F69 gives this site its character: a phenylalanine on a helix of the target, within reach of a binding partner, with A65, K66, N68, T72 and R77 along the same stretch. The target is ribosomal RNA small subunit methyltransferase J from Gammaproteobacteria, an enzyme that methylates a guanosine of 16S ribosomal RNA.

Target sequence: MSDLVVLQRSDSASSELLANRLRVPLVENAAHHQGLMLSYVNNRLTLSRPSSRESGTVCVDFNDAKLNFRLTQSLSREAVVKAVGGCVSHQQASLAPPHLIDATAGLGQDAFILAAAGWQVSLVEQSPVVHALLEDGLRRAREAVAVSDINQQLSAPIARQWRMLKQILARLTLCEPGDSAVVLPSLESASVIYLDPMFPGRGKAARVKKNRFLLQQLHGAEATGEGLLPVALKLTAKVVVKRPRLALPLGGLTPASSLTGKTSRFDIYVGTEEQPD

The binder is a 92-residue miniprotein whose first two helices and the long acidic loop after them face the target.

Starting binder sequence: SEREMIANALSMFFMDDNPLISKAAQRVHKDLFIDEDDEGDYDDDDDEGSLNSDEMKEGLRLLARAARAKGTEPMRLAAKAVEDFLATYKGR

This is the structural model for those sequences.
């Protein structure tokens, strides 16, 4: 339990609904609060720990410069894209994109890259707090795309960037919050289930991102993902698990193969064939 | 912040039709934000080296000129963000 509160700033209706949904206190003053805090800052839902400058803040933004930079790089060279089966051809992505479930969506970064690579991605996030951050990020990005659609003054390169974002967002579906063991079986069959479970930090903060540090404070022991891998293996033929490069396989289960990157490893498991509806 | 402003300005050029401009924006962004961008895990055997101070300044000047040449209000704001950053840039 992370002593979480919602701070009411200027958007009182949204903050009140959020606090009620999360069953956490709604406060008007965080001067004495030592735990985690959610608040809307410039219409952006933000997670922070006000007592710790080292933690920073977490806000999902699917139109930030970091993601836009990754989109300029060859997506086929992304280890996560290779691990799930590579980029989807333009024609197949337009007609019948293959379905992938990101079962530990987190802040949605890997799901966004996989959608950019042409996959139809269902995002599953069990943490109600992380789910709210993700939902807010998707809402804002979709609103921004809608505004860009009616702006006739955009240069051709800028208009192409907005069209790319629009295509990516169209391939992302955030599932309703709930127990992942219940949500996964309820989804349409997927060619791949992807897991990126939380893992213990290995040392100095230089190798742990600030957003991952705050998320670890929310998740606790259930963030390991050990219980979710057996569930995923019963639902699809291919399960991909992201691990720290040197970590043991999740739950002691030997993968069929692995793809090793510079900092991460992707363990690939062969599961049960897709079940017919 | 100034880092957010420069990041946003660079991103406006990532897909510019002139490859000199788009490559400069991508290289400058990569060099400025290398410590913050480790979400991707690339199979990257042909990694380009970092930019030295002169290369960084040249890239920033090129982008500021490109932005001003386009003449729109968003591009004037981008040019100002780049020029302001350049004026205080100390190098590594």
């Amino acid at each position: 339990m992370s002593d979480l509160v919602v701070l009411q700033r200027s958007d009182s209706a949204s903050s009140e609904l959020l606090a009620n949904r999360l069953r956490v206190p709604l406060v008007e003053n965080a001067a004495h609060h030592q735990g985690l805090m959610l608040s809307y800052v410039n219409n952006r839902l933000t997670l922070s720990r006000p007592s710790s400058r080292e933690s920073g803040t977490v806000c999902v933004d699917f139109n930030d410069a970091k993601l836009n930079f990754r989109l300029t790089q060859s997506l086929s060279r992304e280890a996560v894209v290779k691990a799930v089966g590579g980029c989807v051809s333009h024609q197949q992505a337009s007609l019948a994109p293959p379905h992938l479930i990101d079962a530990t969506a987190g802040l949605g970064q890997d799901a966004f890259i996989l959608a950019a690579a042409g996959w139809q991605v269902s995002l599953v996030e069990q943490s109600p707090v992380v789910h709210a951050l993700l939902e807010d990020g998707l809402r804002r990005a979709r609103e921004a795309v809608a505004v860009s659609d009616i702006n006739q003054q955009l240069s051709a390169p800028i208009a192409r960037q907005w069209r790319m974002l629009k295509q990516i967002l169209a391939r992302l579906t955030l599932c309703e919050p709930g127990d992942s063991a219940v949500v996964l079986p309820s989804l349409e069959s997927a060619s791949v289930i992807y897991l990126d479970p939380m893992f213990p930090g290995r040392g100095k903060a230089a190798r742990v991102k600030k957003n991952r540090f705050l998320l670890q404070q929310l998740h606790g022991a259930e963030a390991t993902g050990e219980g979710l891998l057996p569930v995923a293996l019963k639902l699809t033929a291919k399960v991909v698990v992201k691990r720290p490069r040197l970590a043991l396989p999740l739950g002691g289960l030997t993968p069929a193969s692995s793809l090793t990157g510079k900092t991460s490893r992707f363990d690939i498991y062969v599961g049960t064939e897709e079940q017919p509806d | 912040s100034e880092r957010e402003m420069i990041a946003n300005a660079l991103s406006m050029f990532f897909m510019d039709d002139n490859p000199l401009i788009s490559k400069a924006a991508q290289r400058v962004h990569k060099d400025l934000f290398i410590d913050e961008d480790d979400e991707g895990d690339y199979d990257d055997d042909d990694d380009e080296g970092s930019l030295n101070s002169d290369e960084m300044k040249e890239g920033l000047r090129l982008l500021a000129r490109a932005a001003r040449a386009k003449g729109t209000e968003p591009m004037r704001l981008a040019a100002k963000a780049v020029e302001d950053f350049l004026a205080t840039y100390k190098g590594r």

Every pose and every verdict on binding here comes from a structure prediction model; nothing has been measured in an assay. In the starting model, the binder's F14, Q26, H29 and K30 surround the target's F69. M12 and M15 lie against a second patch, around I158, Q161 and M164, while D17 forms a salt bridge with R160. The acidic loop runs along a basic edge: E36 pairs with K66, D43 with R77 and K82, and D44 and D46 with R77. Each trial below changes one or more binder residues in the best design so far, the parent.

The first trial makes the replacement Q26L, on the binder's second helix. Once this variant is considered, binding to the target is expected to fall far below the parent's. In the parent, Q26 packs on the target's F69 and T72. The model finds no trustworthy placement for L26, so there are no new contacts to compare. Leucine is close to glutamine in size but lacks its polar amide, and that loss may be what hurts. Q26 stays.

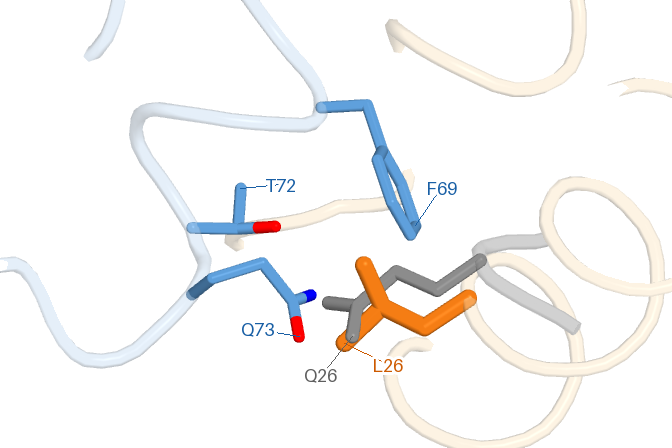
Close-up of Q26L, with the old side chain in gray, the new one in orange and the target's F69, T72 and Q73 in blue. Only one of the repeated predictions is pictured each time, with dashes for its possible hydrogen bonds; a bond that most other predictions lack is treated as absent in the text.

The next trial combines three loop replacements, M15Q + D41P + D43E. Introducing them into the binder greatly lowers its predicted affinity for the target. Before the change, M15 packs on Q161 and M164 and makes a backbone hydrogen bond to R160. D41 pairs backbone to backbone with A79 and bonds through its side chain to the backbone of K262, T263 and S264, while D43 pairs with R77 and forms a salt bridge with K82. None of the new residues is placed with confidence. Proline has no backbone NH to offer, so D41P may disturb the pairing with A79, but the three changes cannot be told apart. The parent is unchanged.

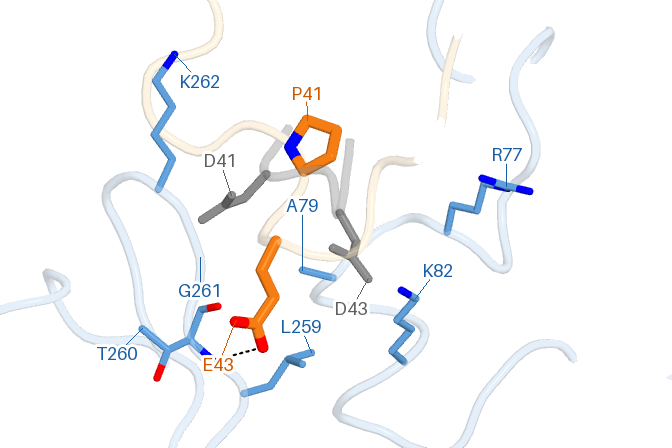
Close-up of D41P and D43E beside the target's R77, A79, K82, G261 and K262.

D41E then tests the same loop position alone. From what the model says, it likely has no effect on binding. E41 keeps the backbone pairing with A79, the packing on G261 and K262, and side-chain hydrogen bonds to the backbone of K262 and T263. It loses the bond to the backbone of S264 and gains one to T263 itself. Glutamate carries the same charge on a slightly longer chain, which probably explains why so much survives. With no predicted gain, D41 is kept.

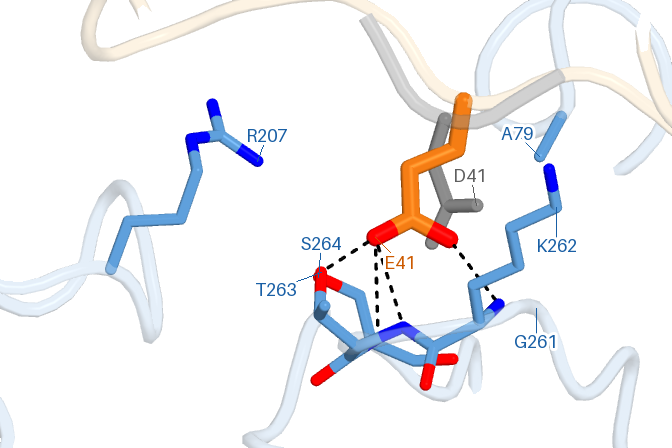
Close-up of D41E with the target's A79, G261, K262, T263 and S264.

E36P changes the loop just after the second helix. The complex between the target and this variant is predicted to bind more tightly than the parent. E36 had a salt bridge with K66, and P36 has no steady contact of its own. Its neighbors take up some of the work: H29 now packs on K66, I34 packs on F69, and D38 forms a salt bridge with K66. In exchange, Y42 loses its packing on Q73 and D43 its backbone pairing with R77. Proline is rigid, so it may help by holding the loop in a useful shape. P36 is carried forward.

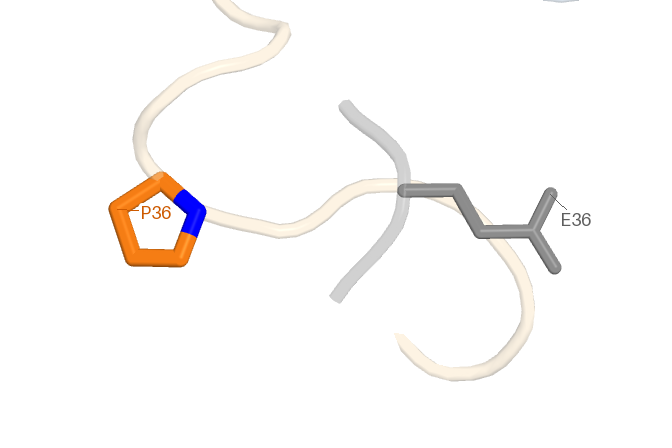
Close-up of E36P, with the old binder laid onto the new pose and no target residue close enough to be drawn.

Farther along the loop, the following trial pairs Y42D + D45E. Carrying both, the binder is probably weaker than the parent. Y42 packs on the target's R77 and E78, whereas D42 only grazes R77 and K262. D45 packs on K262 and forms a salt bridge with it; E45 holds no steady contact. Nearby, D41 gains a hydrogen bond to S264 but loses its pairing with A79 and its contacts with G261 and the backbone of K262. Aspartate is much smaller than tyrosine and has no ring to pack, a likely part of the loss, though the trial does not separate the two changes. Neither is kept.

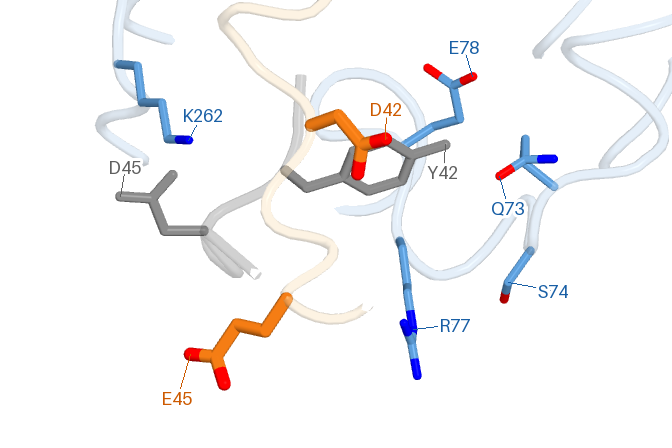
Close-up of Y42D and D45E with the target's Q73, S74, R77, E78 and K262.

S11M turns to the first helix. Once this variant is considered, binding is expected to drop well below the parent's. S11 packs on the target's A65, and M11 is given no reliable position. Methionine is larger and greasier than serine, so it may not fit here without some other adjustment, but no contact shows this directly. S11 remains.

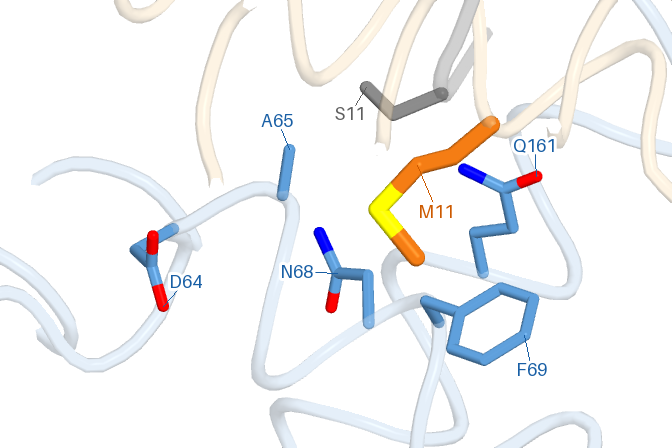
Close-up of S11M, laid onto the earlier design's pose, with the target's A65, N68, F69 and Q161.

Two phenylalanines change together in F14I + F33L, one on each of the two helices. Introducing the pair lowers the binder's predicted affinity for the target by a wide margin. F14 packs on N68, F69 and T72, while F33 merely brushes K66. Neither new residue is confidently placed. Both replacements stay hydrophobic but give up an aromatic ring, and F14 has more contact to lose. That points toward F14 without proving it, and both phenylalanines stay.

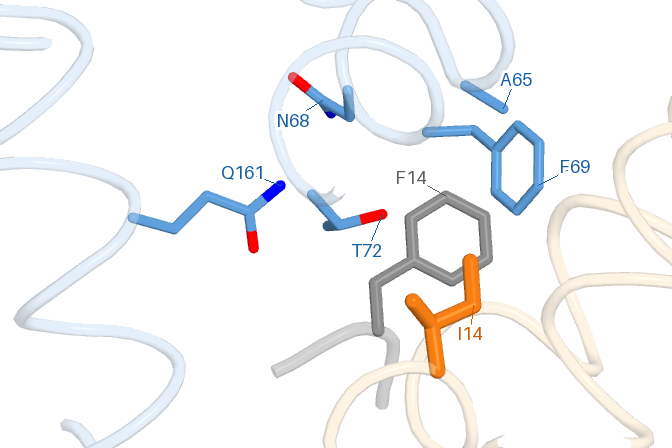
Close-up of F14I with the target's A65, N68, F69, T72 and Q161.

S11M returns in the next trial, now joined by M15F in the loop after the first helix. From what the model says, S11M + M15F likely enhances binding. M11 packs on A65 and N68, where S11 touched only A65. F15 keeps M15's packing on Q161 and M164 and reaches L71 and T72 as well, though the backbone hydrogen bond from position 15 to Q161 disappears. Since S11M alone did badly on this same parent, the phenylalanine's larger hydrophobic surface probably makes the difference, although M15F is not tested by itself. Both replacements join the parent.

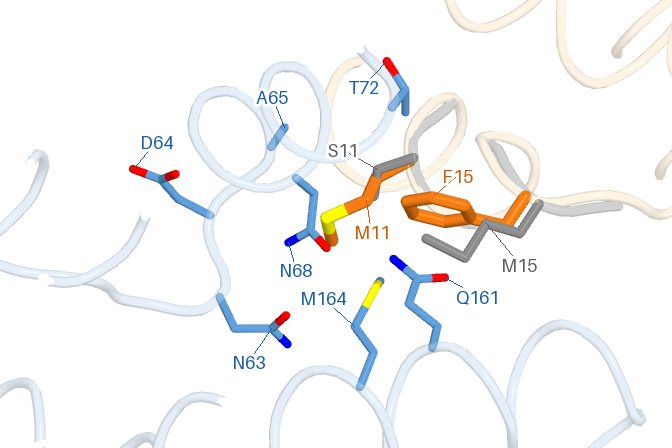
Close-up of S11M and M15F with the target's A65, N68, T72, Q161 and M164.

F14E puts a negative charge in place of the first helix's aromatic ring. The complex between the target and this variant is predicted to bind far less tightly than the parent. F14's packing on N68, F69 and T72 shrinks to a faint touch on F69 and T72. Elsewhere, E4 loses its salt bridge with R44 and F15 its packing on L71. A charged side chain is a poor partner for F69's ring, and here a single replacement accounts for the whole change. F14 stays.

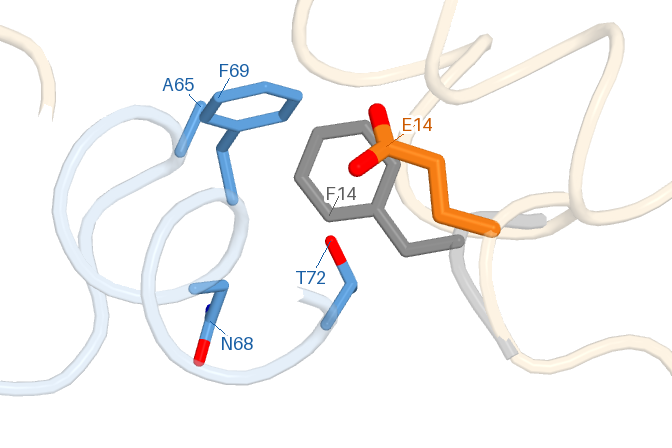
Close-up of F14E with the target's A65, N68, F69 and T72.

The next trial joins M11F + D38W + D45E. Carrying all three, the binder is probably much weaker than the parent. M11 packs on A65 and N68, D38 forms salt bridges with K66 and K209, and D45 lightly touches K262. No new residue has a dependable placement. Tryptophan cannot replace the charge that D38 offers two lysines, which may contribute, but the trial cannot assign the blame. All three replacements are dropped.

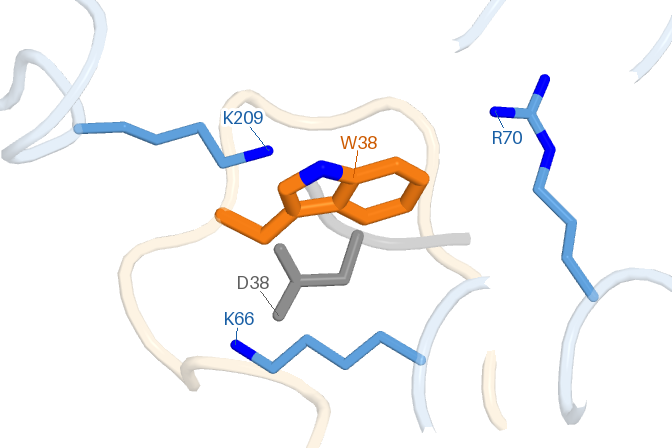
Close-up of D38W, laid onto the earlier design's pose, with the target's K66, R70 and K209.

F15T + Q26T shortens two side chains at once. Once this variant is considered, binding is expected to fall far below the parent's. F15 packs on L71, T72, Q161 and M164, and Q26 on F69 and T72. Neither threonine is placed confidently. Threonine is smaller than either residue it replaces, so lost packing is a reasonable inference, with the share of each position unknown. F15 and Q26 remain.

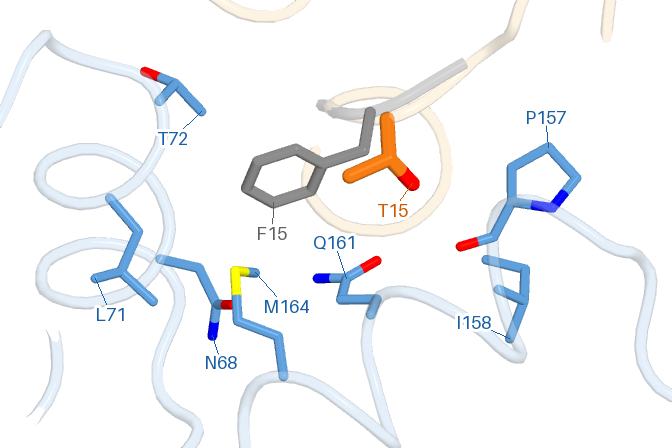
Close-up of F15T, laid onto the earlier design's pose, with the target's L71, T72, I158, Q161 and M164.

H29W enlarges a ring on the second helix. Introducing it keeps the binder's predicted affinity for the target about level with the parent's. H29 packs on A65 and K66. W29 does the same and adds F69, while Y42 gains a side-chain hydrogen bond to the backbone of S74. The contacts do not say why these additions bring no gain; tryptophan's bulk may carry a cost. H29 stays for now.

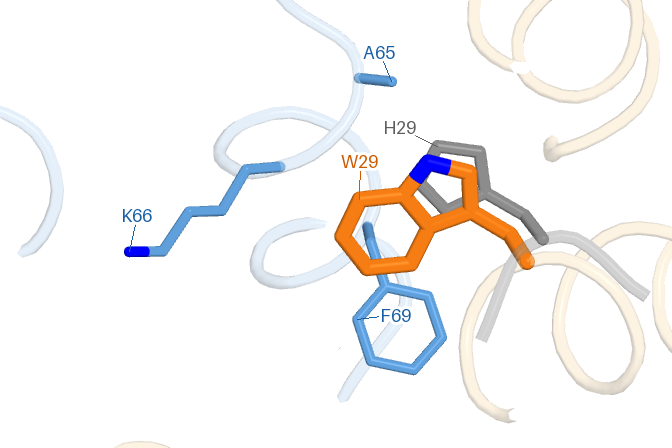
Close-up of H29W with the target's A65, K66 and F69.

A7R + I34L changes the first helix and the loop after the second. From what the model says, the pair likely diminishes binding. A7 hardly meets A65, whereas R7 packs on both A65 and K66. L34 still packs on F69, as I34 does. M11 gains packing on D64, but E4 loses its salt bridge with R44. Arginine brings a positive charge up to K66, also positive, which could offset the added packing. Neither replacement is kept.

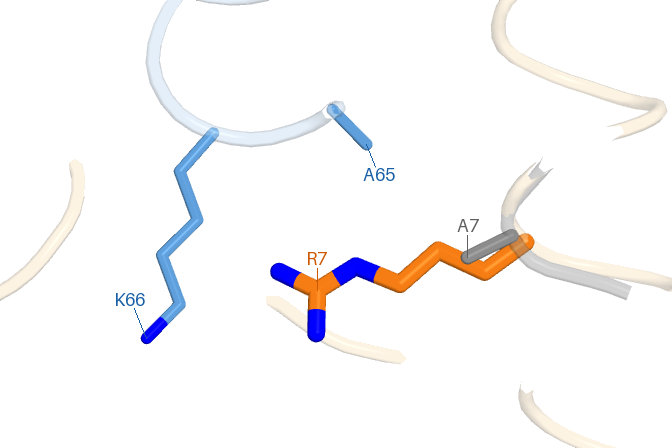
Close-up of A7R with the target's A65 and K66.

D17S + D37Q + D38V removes three acidic side chains. The complex between the target and this variant is predicted to bind far less tightly than the parent. D17 forms a salt bridge with R160, D38 forms them with K66 and K209, and D37 only skims K209. The new residues have no confident placement. Losing negative charge opposite basic residues is the likeliest cause, though the trial does not show which aspartate matters most. All three stay.

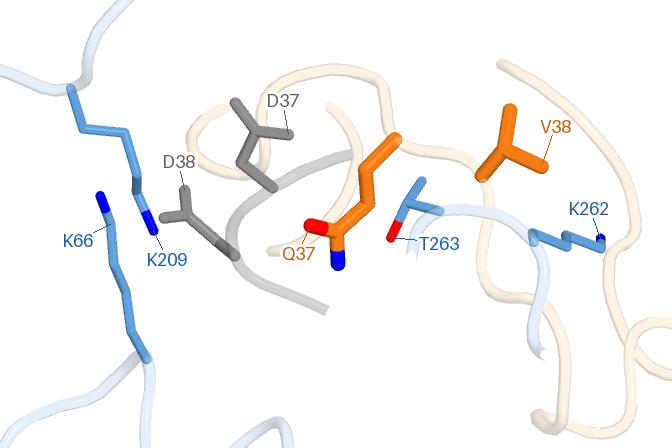
Close-up of D37Q and D38V, laid onto the earlier design's pose, with the target's K66, K209, K262 and T263.

H29F returns to the second helix with a smaller ring than tryptophan's. Carrying it, the binder is probably stronger than the parent. F29 packs on A65, K66 and F69, and Y42 again gains its hydrogen bond to the backbone of S74. The salt bridges from E4 to R44 and from D38 to K66 are lost. W29 made the same gains without a predicted benefit, so these contacts alone do not explain the result; phenylalanine's smaller size may suit the space better. F29 joins the parent.

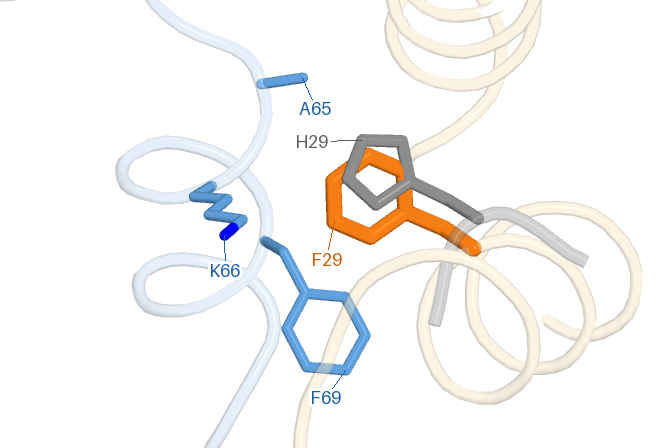
Close-up of H29F with the target's A65, K66 and F69.

Y42K swaps the loop's tyrosine for a positive charge. Once this variant is considered, binding is expected to stay level with the parent's. Y42 packs on Q73, R77 and E78 and bonds to the backbone of S74, but K42 makes no steady contact, and D43 loses its backbone pairing with R77. The contacts do not explain why so much can go at so little predicted cost. Y42 is retained.

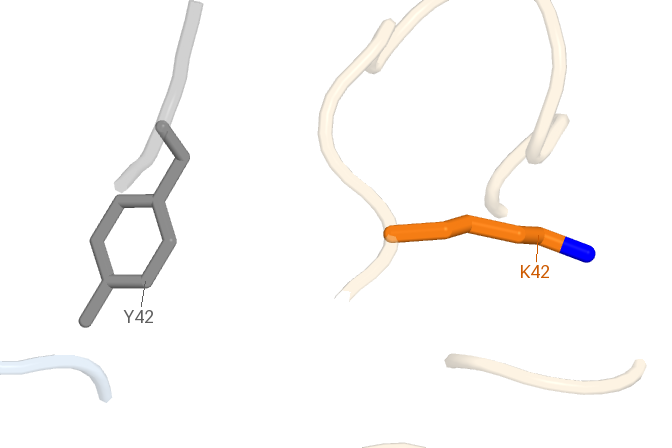
Close-up of Y42K, with the old binder laid onto the new pose and no target residue close enough to be drawn.

M11K + M12Q + D44N changes two neighbors on the first helix and one loop residue. Introducing the three raises the binder's predicted affinity for the target. K11 keeps M11's packing on A65 and N68, adds a side-chain hydrogen bond to the backbone of N63, and makes a backbone hydrogen bond to Q161. Q12 packs on I158, which M12 scarcely met. N44 gives up D44's salt bridge with R77 and keeps only a glancing touch. Lysine's long chain can pack while its charged end bonds, a plausible source of the gain, but the three changes are not separated. All are carried forward.

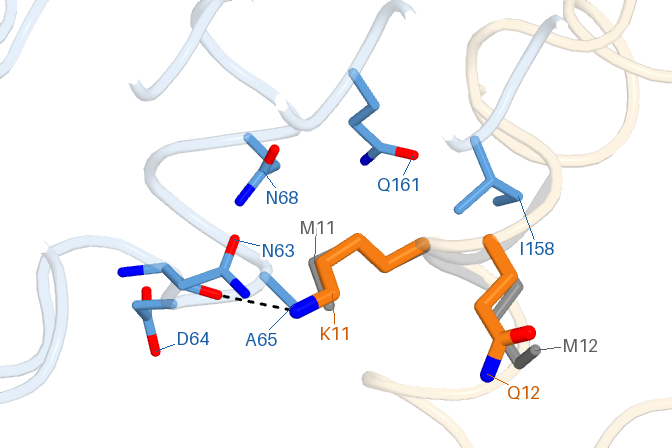
Close-up of M11K and M12Q with the target's N63, A65, N68, I158 and Q161.

This last variant is the best design overall, and it is predicted to bind far more tightly than the starting binder. It differs from the start by S11K, M12Q, M15F, H29F, E36P and D44N.

Final binder sequence: SEREMIANALKQFFFDDNPLISKAAQRVFKDLFIDPDDEGDYDNDDDEGSLNSDEMKEGLRLLARAARAKGTEPMRLAAKAVEDFLATYKGR

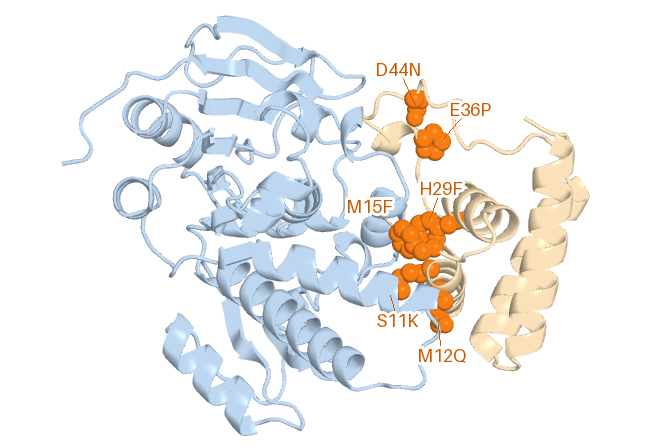
The whole final complex, with the target in pale blue, the binder in pale orange and the side chains that differ from the start as orange spheres.

What this target wants, as far as the predictions go, is an aromatic and well-packed center with an acidic flank. Around F69, they favor a phenylalanine at binder position 14, where glutamate alone is very costly and isoleucine fails in company. They favor phenylalanine at 29, where histidine and tryptophan are serviceable but weaker, and glutamine at 26, where leucine alone does badly. Position 15 appears to want a broad hydrophobic side chain against L71, T72, Q161 and M164; phenylalanine arrives with a gain, while glutamine and threonine appear only in losing combinations. Position 11 depends on its surroundings: methionine fails alone but succeeds beside F15, and lysine does well alongside Q12 and N44.

On the flank, the predictions favor keeping acids at 17, 38 and 43, facing R160, K209, and R77 with K82, though replacements there were tried only in groups. Position 41 accepts aspartate or glutamate, and proline at 36 helps. Not every contact counts equally, since Y42 can become lysine at little predicted cost. The things to avoid are a charge in place of F14, proline at 41, which failed only in combination, and the wholesale removal of acids that face the target's lysines and arginines.